The target is an acyl-CoA synthetase from Streptomyces, and the sequence used here may represent a single domain of it. Its binding site combines exposed β-strand edges, which offer backbone hydrogen bonds, with a neighbouring helical surface of hydrophobic and charged side chains.

Target sequence: MLVLGGQVLRGYWDPAGGVVPPGADGWLATGDLGALDDDGYLTITGRKKEILVTSGGKNVAPAPLESWLRAHPLISQCLVVGDRRPYVGALLTLDAEGVAHWRRMRGGNVAPAGPPAGDEELREVLQRAVDEANRLVSRPESIRRFAILPVDFTEEAGRLTPSMKLRREAIMRDFAREIEGLYAR

The starting design is an 89-residue minibinder: GPPISIKAKLTIDDDNTLIITIKDANGDDDNEVTIRVPLSPDDKEFQILFWQDDDGSFIDLTLSVGGNFYKFRISFDDDGKLRVERLNQ

Computed backbone of the complex, before any changes:
């Protein structure tokens, strides 16, 4: 399983043989980490930081949260929002294969309960993933609300770059209603 | 100044210890440090985030394994030698 985004690496190990990612072969590298060299090293270079500022004046870097969440088996993409808003929010898109597998394991061969974005059990799993990601940051920087989008971000739709980076302005324009919903309480 | 750059390699040794070897991406092979995280038999997967603060003077590593979070800071000292400091002890 390849985890895309940020500077996050996810994998697992076999006690007999070394570090093995899900799927048996080796490492999962995310976006900016690049490929392994001949000696098995990944190069990590610091990045220019994007920052949002909440209406309460808190500086928040979206990338750590986005990268951590994107590593979750059920999550395809994550956009953290909240610039000039009362709190940090997020848009999540789903990994279609991961969700289909998760639904089969949940209830055997029970038919899906409709669109995944409305599945309350799935939302509870994603809430736990968000809670874990929030351990990376202080409470004022934590994601307070998130929305599950019915479609994924793609390069073809102009929402990702060719290197699979988020085109934030395009996404925020295209999903403005969903973002406003995070703050409608 | 430009952000620092490192190389990282993860292995598991015979004692079931996760070894994270960090090297200077631009320097001599002997400028390295290692991080050792003992694993329990039930630990089967991990997640690592490498993240850099505003000025680029260090790279922080957050490792999640077995429900435990480990935080380290990687930087270069005044002599250009790699250093690692654990942040959450």
């Amino acid at each position: 399983m390849l985890v895309l985004g940020g500077q996050v690496l996810r994998g697992y190990w076999d006690p007999a043989g070394g570090v093995v990612p899900p799927g048996a072969d080796g490492w999962l590298a995310t976006g900016d980490l690049g490929a392994l060299d001949d000696d098995g090293y990944l190069t990590i270079t610091g990045r220019k930081k994007e920052i949002l500022v909440t209406s309460g004046g808190k500086n928040v870097a979206p990338a750590p949260l986005e990268s951590w969440l994107r590593a979750h088996p059920l999550i395809s993409q994550c956009l953290v929002v909240g610039d000039r808003r009362p709190y940090v929010g997020a848009l999540l898109t789903l990994d279609a294969e991961g969700v289909a597998h998760w639904r089969r394991m949940r209830g055997g061969n029970v038919a899906p309960a409709g669109p995944p974005a409305g599945d309350e059990e799935l939302r509870e799993v994603l809430q736990r993933a968000v809670d874990e990601a929030n351990r990376l940051v202080s409470r004022p920087e934590s994601i307070r609300r998130f929305a599950i989008l019915p479609v994924d971000f793609t390069e073809e739709a102009g929402r990702l770059t060719p290197s699979m980076k988020l085109r934030r302005e395009a996404i925020m324009r295209d999903f403005a209603r969903e973002i406003e919903g995070l703050y409608a309480r | 100044g430009p952000p620092i750059s490192i190389k990282a390699k993860l292995t598991i040794d015979d004692d079931n210890t996760l070894i994270i070897t960090i090297k200077d991406a631009n320097g001599d092979d002997d400028n390295e440090v290692t991080i050792r995280v003992p694993l329990s038999p039930d630990d089967k997967e991990f997640q690592i985030l490498f993240w850099q603060d505003d000025d680029g003077s260090f790279i922080d590593l957050t490792l999640s394994v077995g429900g435990n979070f480990y935080k380290f800071r990687i930087s270069f000292d005044d002599d250009g030698k790699l250093r690692v400091e654990r942040l959450n002890q």

Strand 1 of the binder pairs with the target backbone at L42 and I44, while strand 4 pairs with target Q7, L9 and G11. Side chains from binder strands 4, 5 and 6 cover the helical surface around target W68. Every structure and binding outcome here is a computed prediction, not a measurement.

The first candidate, I6M/A8I/Q47W, is predicted to weaken binding. In the starting design, binder I6 and A8 pair with the target backbone, and binder Q47 hydrogen-bonds to target R10 and the backbone of W68. The variant cannot be placed reliably on the target, so its contacts are unknown. All three side chains grow, which makes crowding plausible, but none can be singled out. The starting sequence remains the working design.

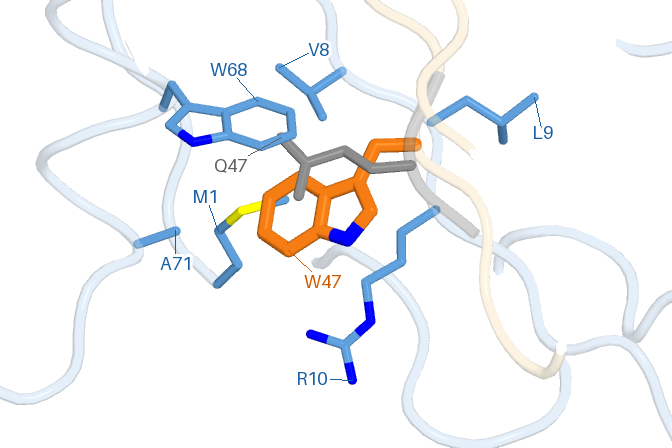
Binder Q47W is shown with the old side chain in gray, the new one in orange, and target residues including R10 and W68 in blue. Throughout, dashed lines are the polar contacts of just the one model drawn; the text goes by what most predictions agree on, which may be fewer bonds.

With K23R, computed binding is essentially unchanged. The lysine on binder strand 2 rests against target Y41, and arginine keeps that contact while adding a hydrogen bond to it. Such a bond may gain little because it replaces bonds to water. Lysine stays.

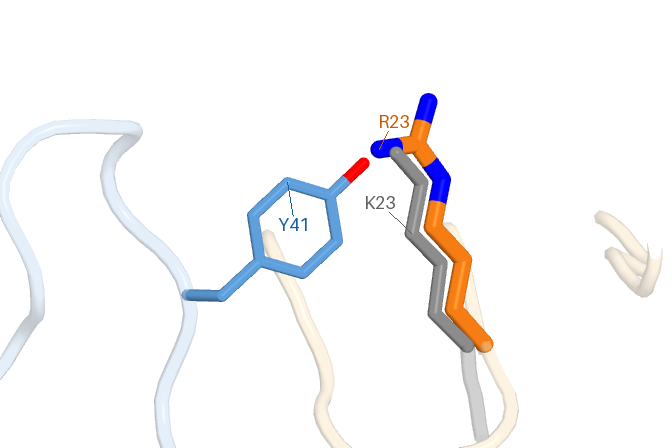
Binder K23R is shown beside target Y41.

Predicted affinity increases greatly with I6V/I12L/T62A. On strand 1, V6 keeps the backbone bond to target I44 but loses the packing against it, while L12 stays on target W13 and trades V19 for G17. On strand 5, A62 still touches target W68 but leaves L136.

Target L136 now meets binder W51 and forms a backbone hydrogen bond with binder K71, and binder L18 reaches target W13. Losses include the salt bridge from binder E45 to target R10. Smaller side chains may let the sheet settle differently, although no substitution is tested alone. All three enter the working design.

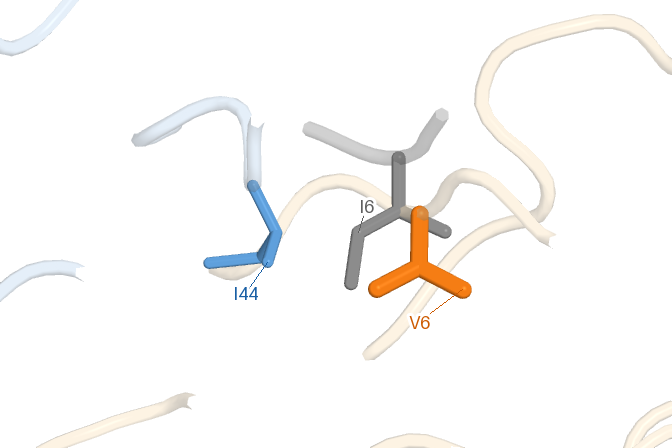
Binder I6V is shown next to target I44.

The candidate I22V/I59V/A62V is expected to reduce affinity. Binder position 22 has no lasting target contact in either form, and position 59 touches target I44 before and after. V62 reaches target L136, but binder W51 and K71 lose the contacts they had gained there. A β-branched residue at 62, whether threonine or valine, may obstruct its neighbours, though the other substitutions could also contribute. The set is discarded.

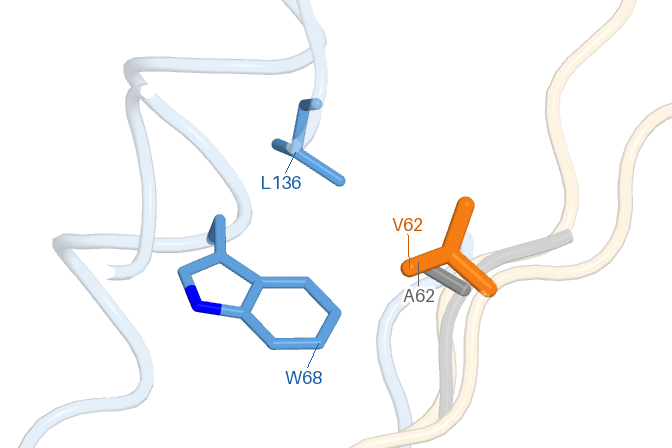
Binder A62V is shown with target W68 and L136.

W51F leaves predicted binding about the same. The tryptophan on binder strand 4 lies against target G5, P64 and L136, and phenylalanine preserves the contacts with P64 and L136. A smaller aromatic ring seems sufficient for this hydrophobic patch, but it offers no advantage, and W51 is retained.

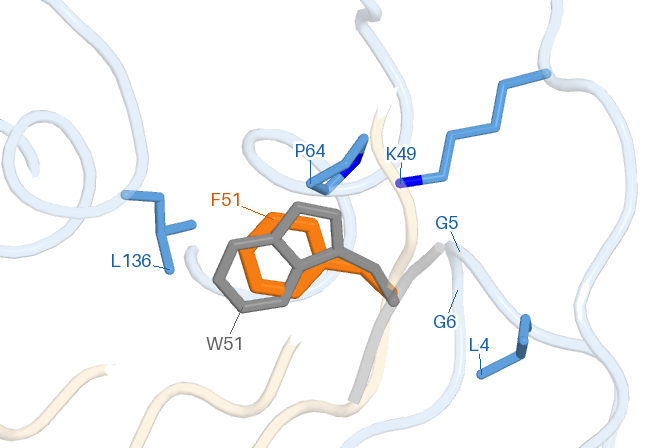
Binder W51F is shown among target residues including G5, P64 and L136.

Computed binding goes down sharply with T21Y/Q47Y/I59M. Binder Y21 makes fuller contact with target Y41 than threonine does, and M59 stays against target I44. Binder Y47 touches target R10, W68 and A71, but lacks the glutamine's hydrogen bonds and its contact with target V8. Losing those polar interactions is a plausible cause, although three simultaneous changes cannot establish it. None is kept.

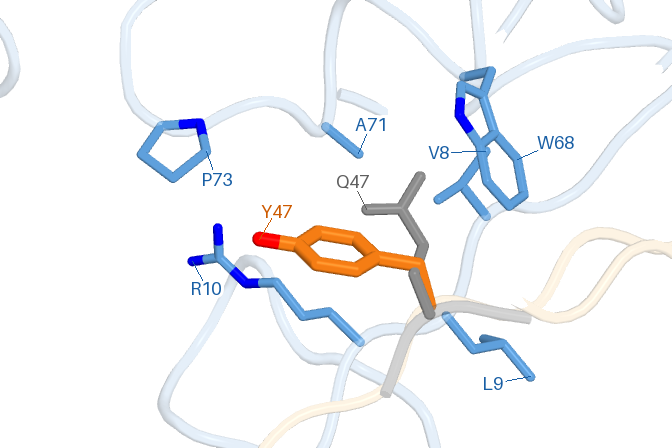
Binder Q47Y is shown near target V8, R10, W68 and A71.

For E45D/Q47Y/I48M, all on strand 4, predicted binding is also much weaker. Binder position 45 only grazes the target with either acid, and M48 preserves both the backbone bond and the packing with target L9. Y47 again sits against target R10 and W68 without hydrogen-bonding to them. Its presence in two large declines adds to the suspicion that a bulky ring cannot stand in for the amide. The working design is unchanged.

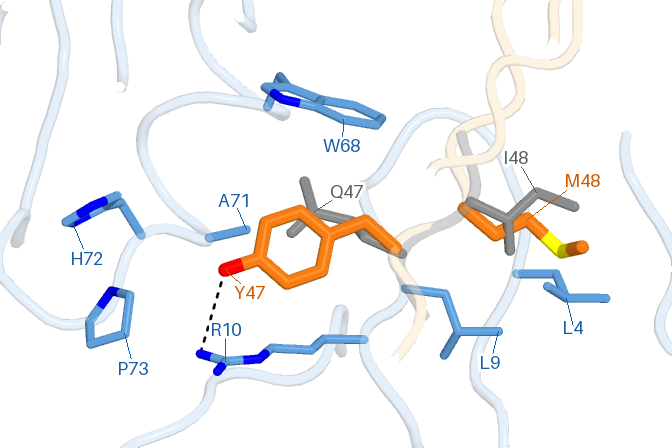
Binder Q47Y and I48M are shown with target residues including L9, R10 and W68.

On its own, I59M has no appreciable effect on predicted affinity. Isoleucine and methionine both reach from binder strand 5 to target I44, which appears to accept either hydrophobic shape. This suggests that the decline with T21Y/Q47Y/I59M arises from one or both tyrosines. I59 stays in place.

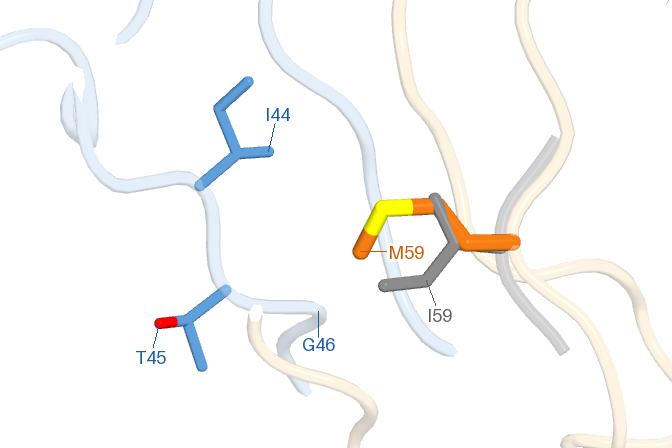
Binder I59M is shown alongside target I44, T45 and G46.

Predicted affinity decreases with L12K/Q47I/D54V. Binder K12 keeps target W13 but loses G17, and loop position 54 exchanges a marginal contact with target K49 for an equally marginal one with I51. Binder I47 touches target R10, W68 and A71, but its hydrocarbon side chain cannot form the glutamine's hydrogen bonds. The result fits a preference for the amide without isolating it, and the candidate is set aside.

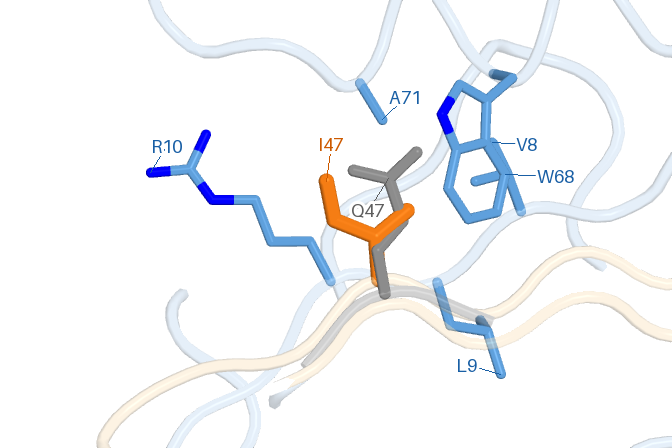
Binder Q47I is shown near target R10, W68 and A71.

K7T/L49V/W51T is predicted to weaken binding severely. In the working design, binder K7 lies against target Y41, while L49 and W51 together cover a largely hydrophobic surface that includes target V8, P64, W68 and L136. No dependable bound arrangement emerges for the variant. Short, branched replacements probably leave this surface poorly filled, but their individual effects are unknown. All three original residues are kept.

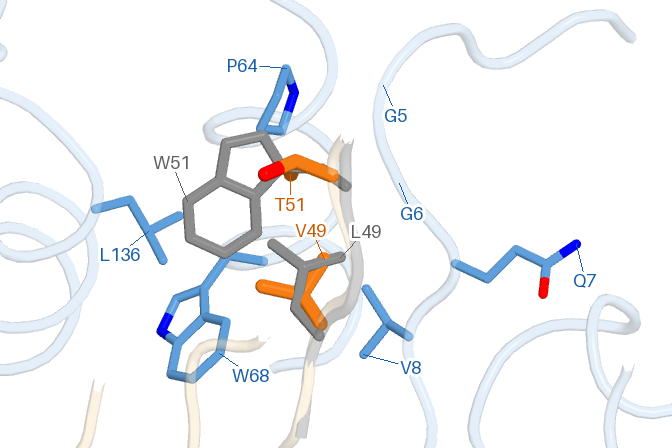
Binder L49V and W51T are shown with target residues including V8, P64, W68 and L136.

Computed binding holds steady with L12T. Threonine touches target W13, as leucine does, and meets target G18 instead of G17. Around target W13, binder K44 gains packing while binder L18 and F46 lose it, and some polar contacts return elsewhere. These shifts may roughly cancel. The working design keeps L12.

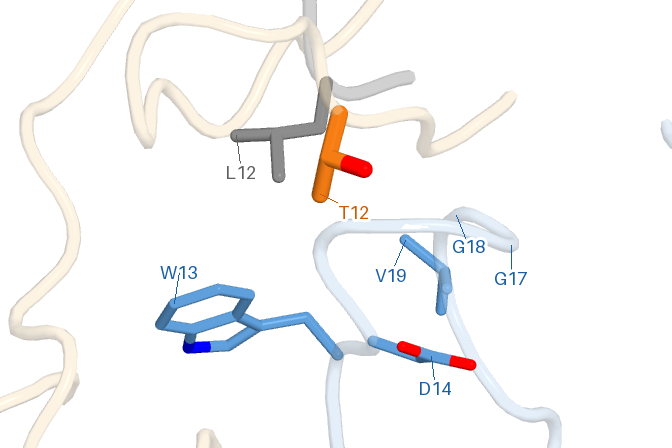
Binder L12T is shown beside target W13, G17 and G18.

The single substitution D54L is expected to enhance affinity. Aspartate in this binder loop only brushes target K49, whereas leucine settles against target N59 and A61. Meanwhile, target L136 gains contact with binder A62 and loses it with L49. Leucine probably buries surface that neither the charged aspartate nor the shorter valine tried earlier covers well. D54L joins the working design.

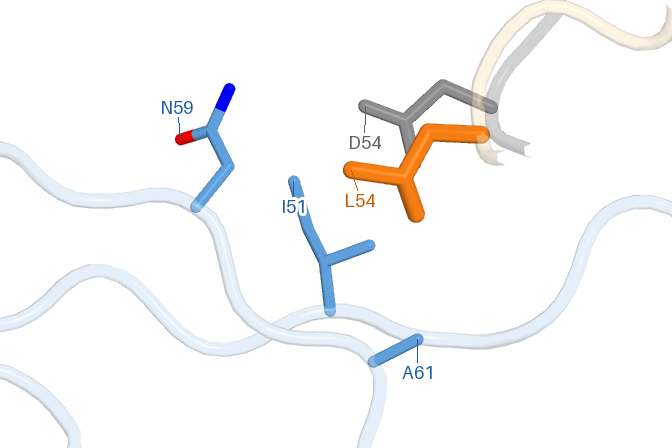
Binder D54L is shown with target I51, N59 and A61.

With G27S/D53S/S64K, computed binding goes up. Binder position 27 still has no steady target contact, and S53 comes just within reach of target K49. On strand 5, S64 already touches target W68 and hydrogen-bonds to E132; lysine lies against both and forms a salt bridge with E132. Its long aliphatic stem and charged tip suit an aromatic ring beside an acid.

S64K is therefore the likeliest contributor, but it is not tested alone. Binder Q52 also gains a hydrogen bond to target K49, and binder F46 gains contact with target V19. All three substitutions are carried forward.

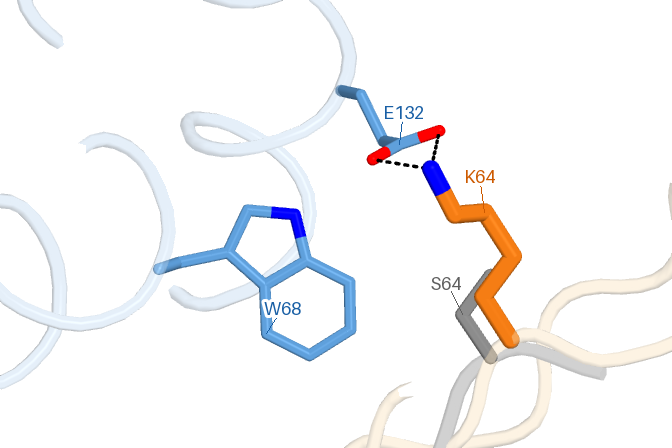
Binder S64K is shown next to target W68 and E132.

Predicted binding is weaker with K7W/K9N/L10N, all on strand 1. Binder W7 touches target L42 and hydrogen-bonds to T43, but gives up the salt bridge that K7 now makes with target D37. Binder N9 loses the lysine's hydrogen bond to the backbone of target D39, and N10 loses the leucine's packing against target L9. The new contacts apparently do not repay these losses, and the candidate is dropped.

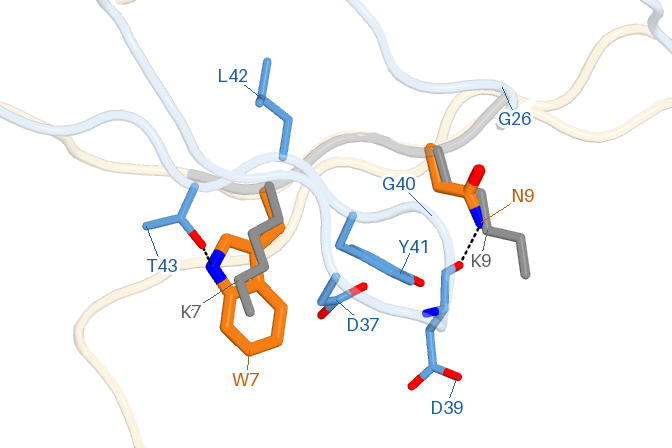
Binder K7W and K9N are shown with target residues including D37, D39, Y41 and T43.

Q47L/S53H/I59E makes computed binding go down. Binder L47 retains the glutamine's packing partners and adds target A71, yet loses the hydrogen bond to the backbone of target W68. H53 has no stable target contact, and E59 scarcely reaches target I44, a nonpolar neighbour ill suited to a carboxylate. The lost bond and the new charge could each matter. The working design stays as it is.

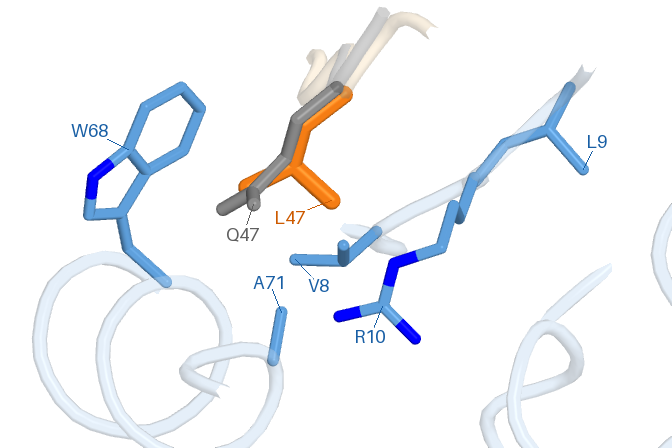
Binder Q47L is shown among target V8, R10, W68 and A71.

A8Q leaves predicted affinity roughly level. Glutamine maintains the backbone bond to target L42 and adds contact with target I44, while binder L10 loses contact with target L9. The position evidently has room for a longer side chain, but this one brings no net benefit. Alanine is retained.

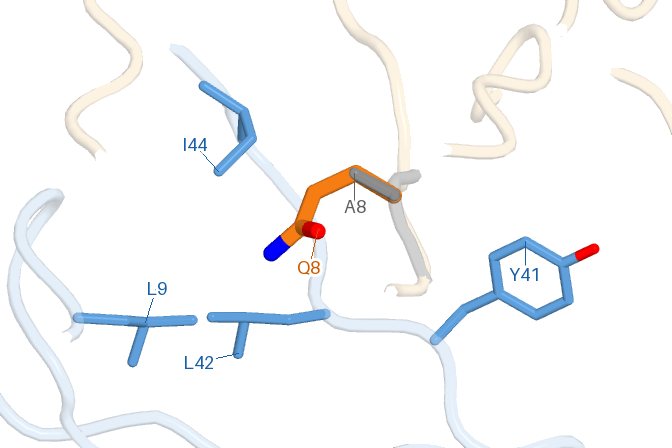
Binder A8Q is shown near target L9, L42 and I44.

The best design overall carries I6V/I12L/G27S/D53S/D54L/T62A/S64K. Its predicted binding is much stronger than that of the starting design, and its interface is modelled with confidence.

Final sequence: GPPISVKAKLTLDDDNTLIITIKDANSDDDNEVTIRVPLSPDDKEFQILFWQSLDGSFIDLALKVGGNFYKFRISFDDDGKLRVERLNQ

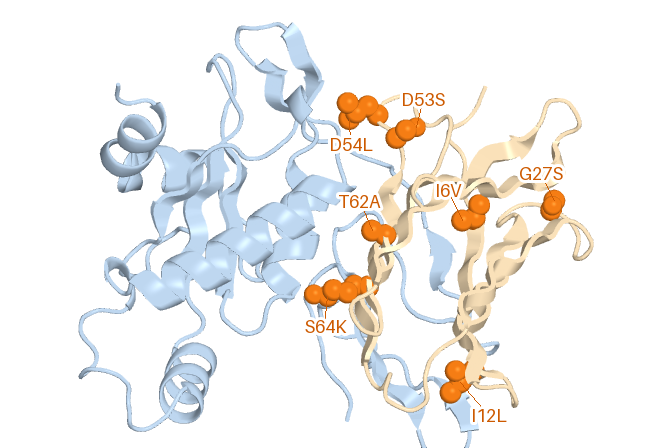
The final complex is shown with the target in pale blue, the binder in pale orange, and side chains that differ from the start as orange spheres.

Against this target, the predictions favor a binder that pairs with both exposed strand edges: binder positions 6 and 8 with target I44 and L42, and binder positions 44, 46 and 48 with target W13, G11 and L9. On that framework they favor hydrophobic cover from binder F46, L49, an aromatic residue at 51 and isoleucine or methionine at 59. Leucine at 54 extends this cover and is the only gain traced to a single substitution. Binder V6, L12 and A62 are favored as a group.

The preferred polar residues each have a specific partner: binder Q47 hydrogen-bonds to the backbone of target W68, K64 pairs with target E132, and K7 and K9 engage target D37 and the backbone of D39. The predictions argue against aromatic or aliphatic replacements at binder position 47, shortening 49 and 51 together, β-branching at 62, an acid at 59, and removing the lysines and leucine at 7, 9 and 10. Each of these cautions is inferred from combined substitutions. Added contact alone often leaves predicted affinity unchanged, so a new side chain should be judged by the interactions it displaces as well as those it makes.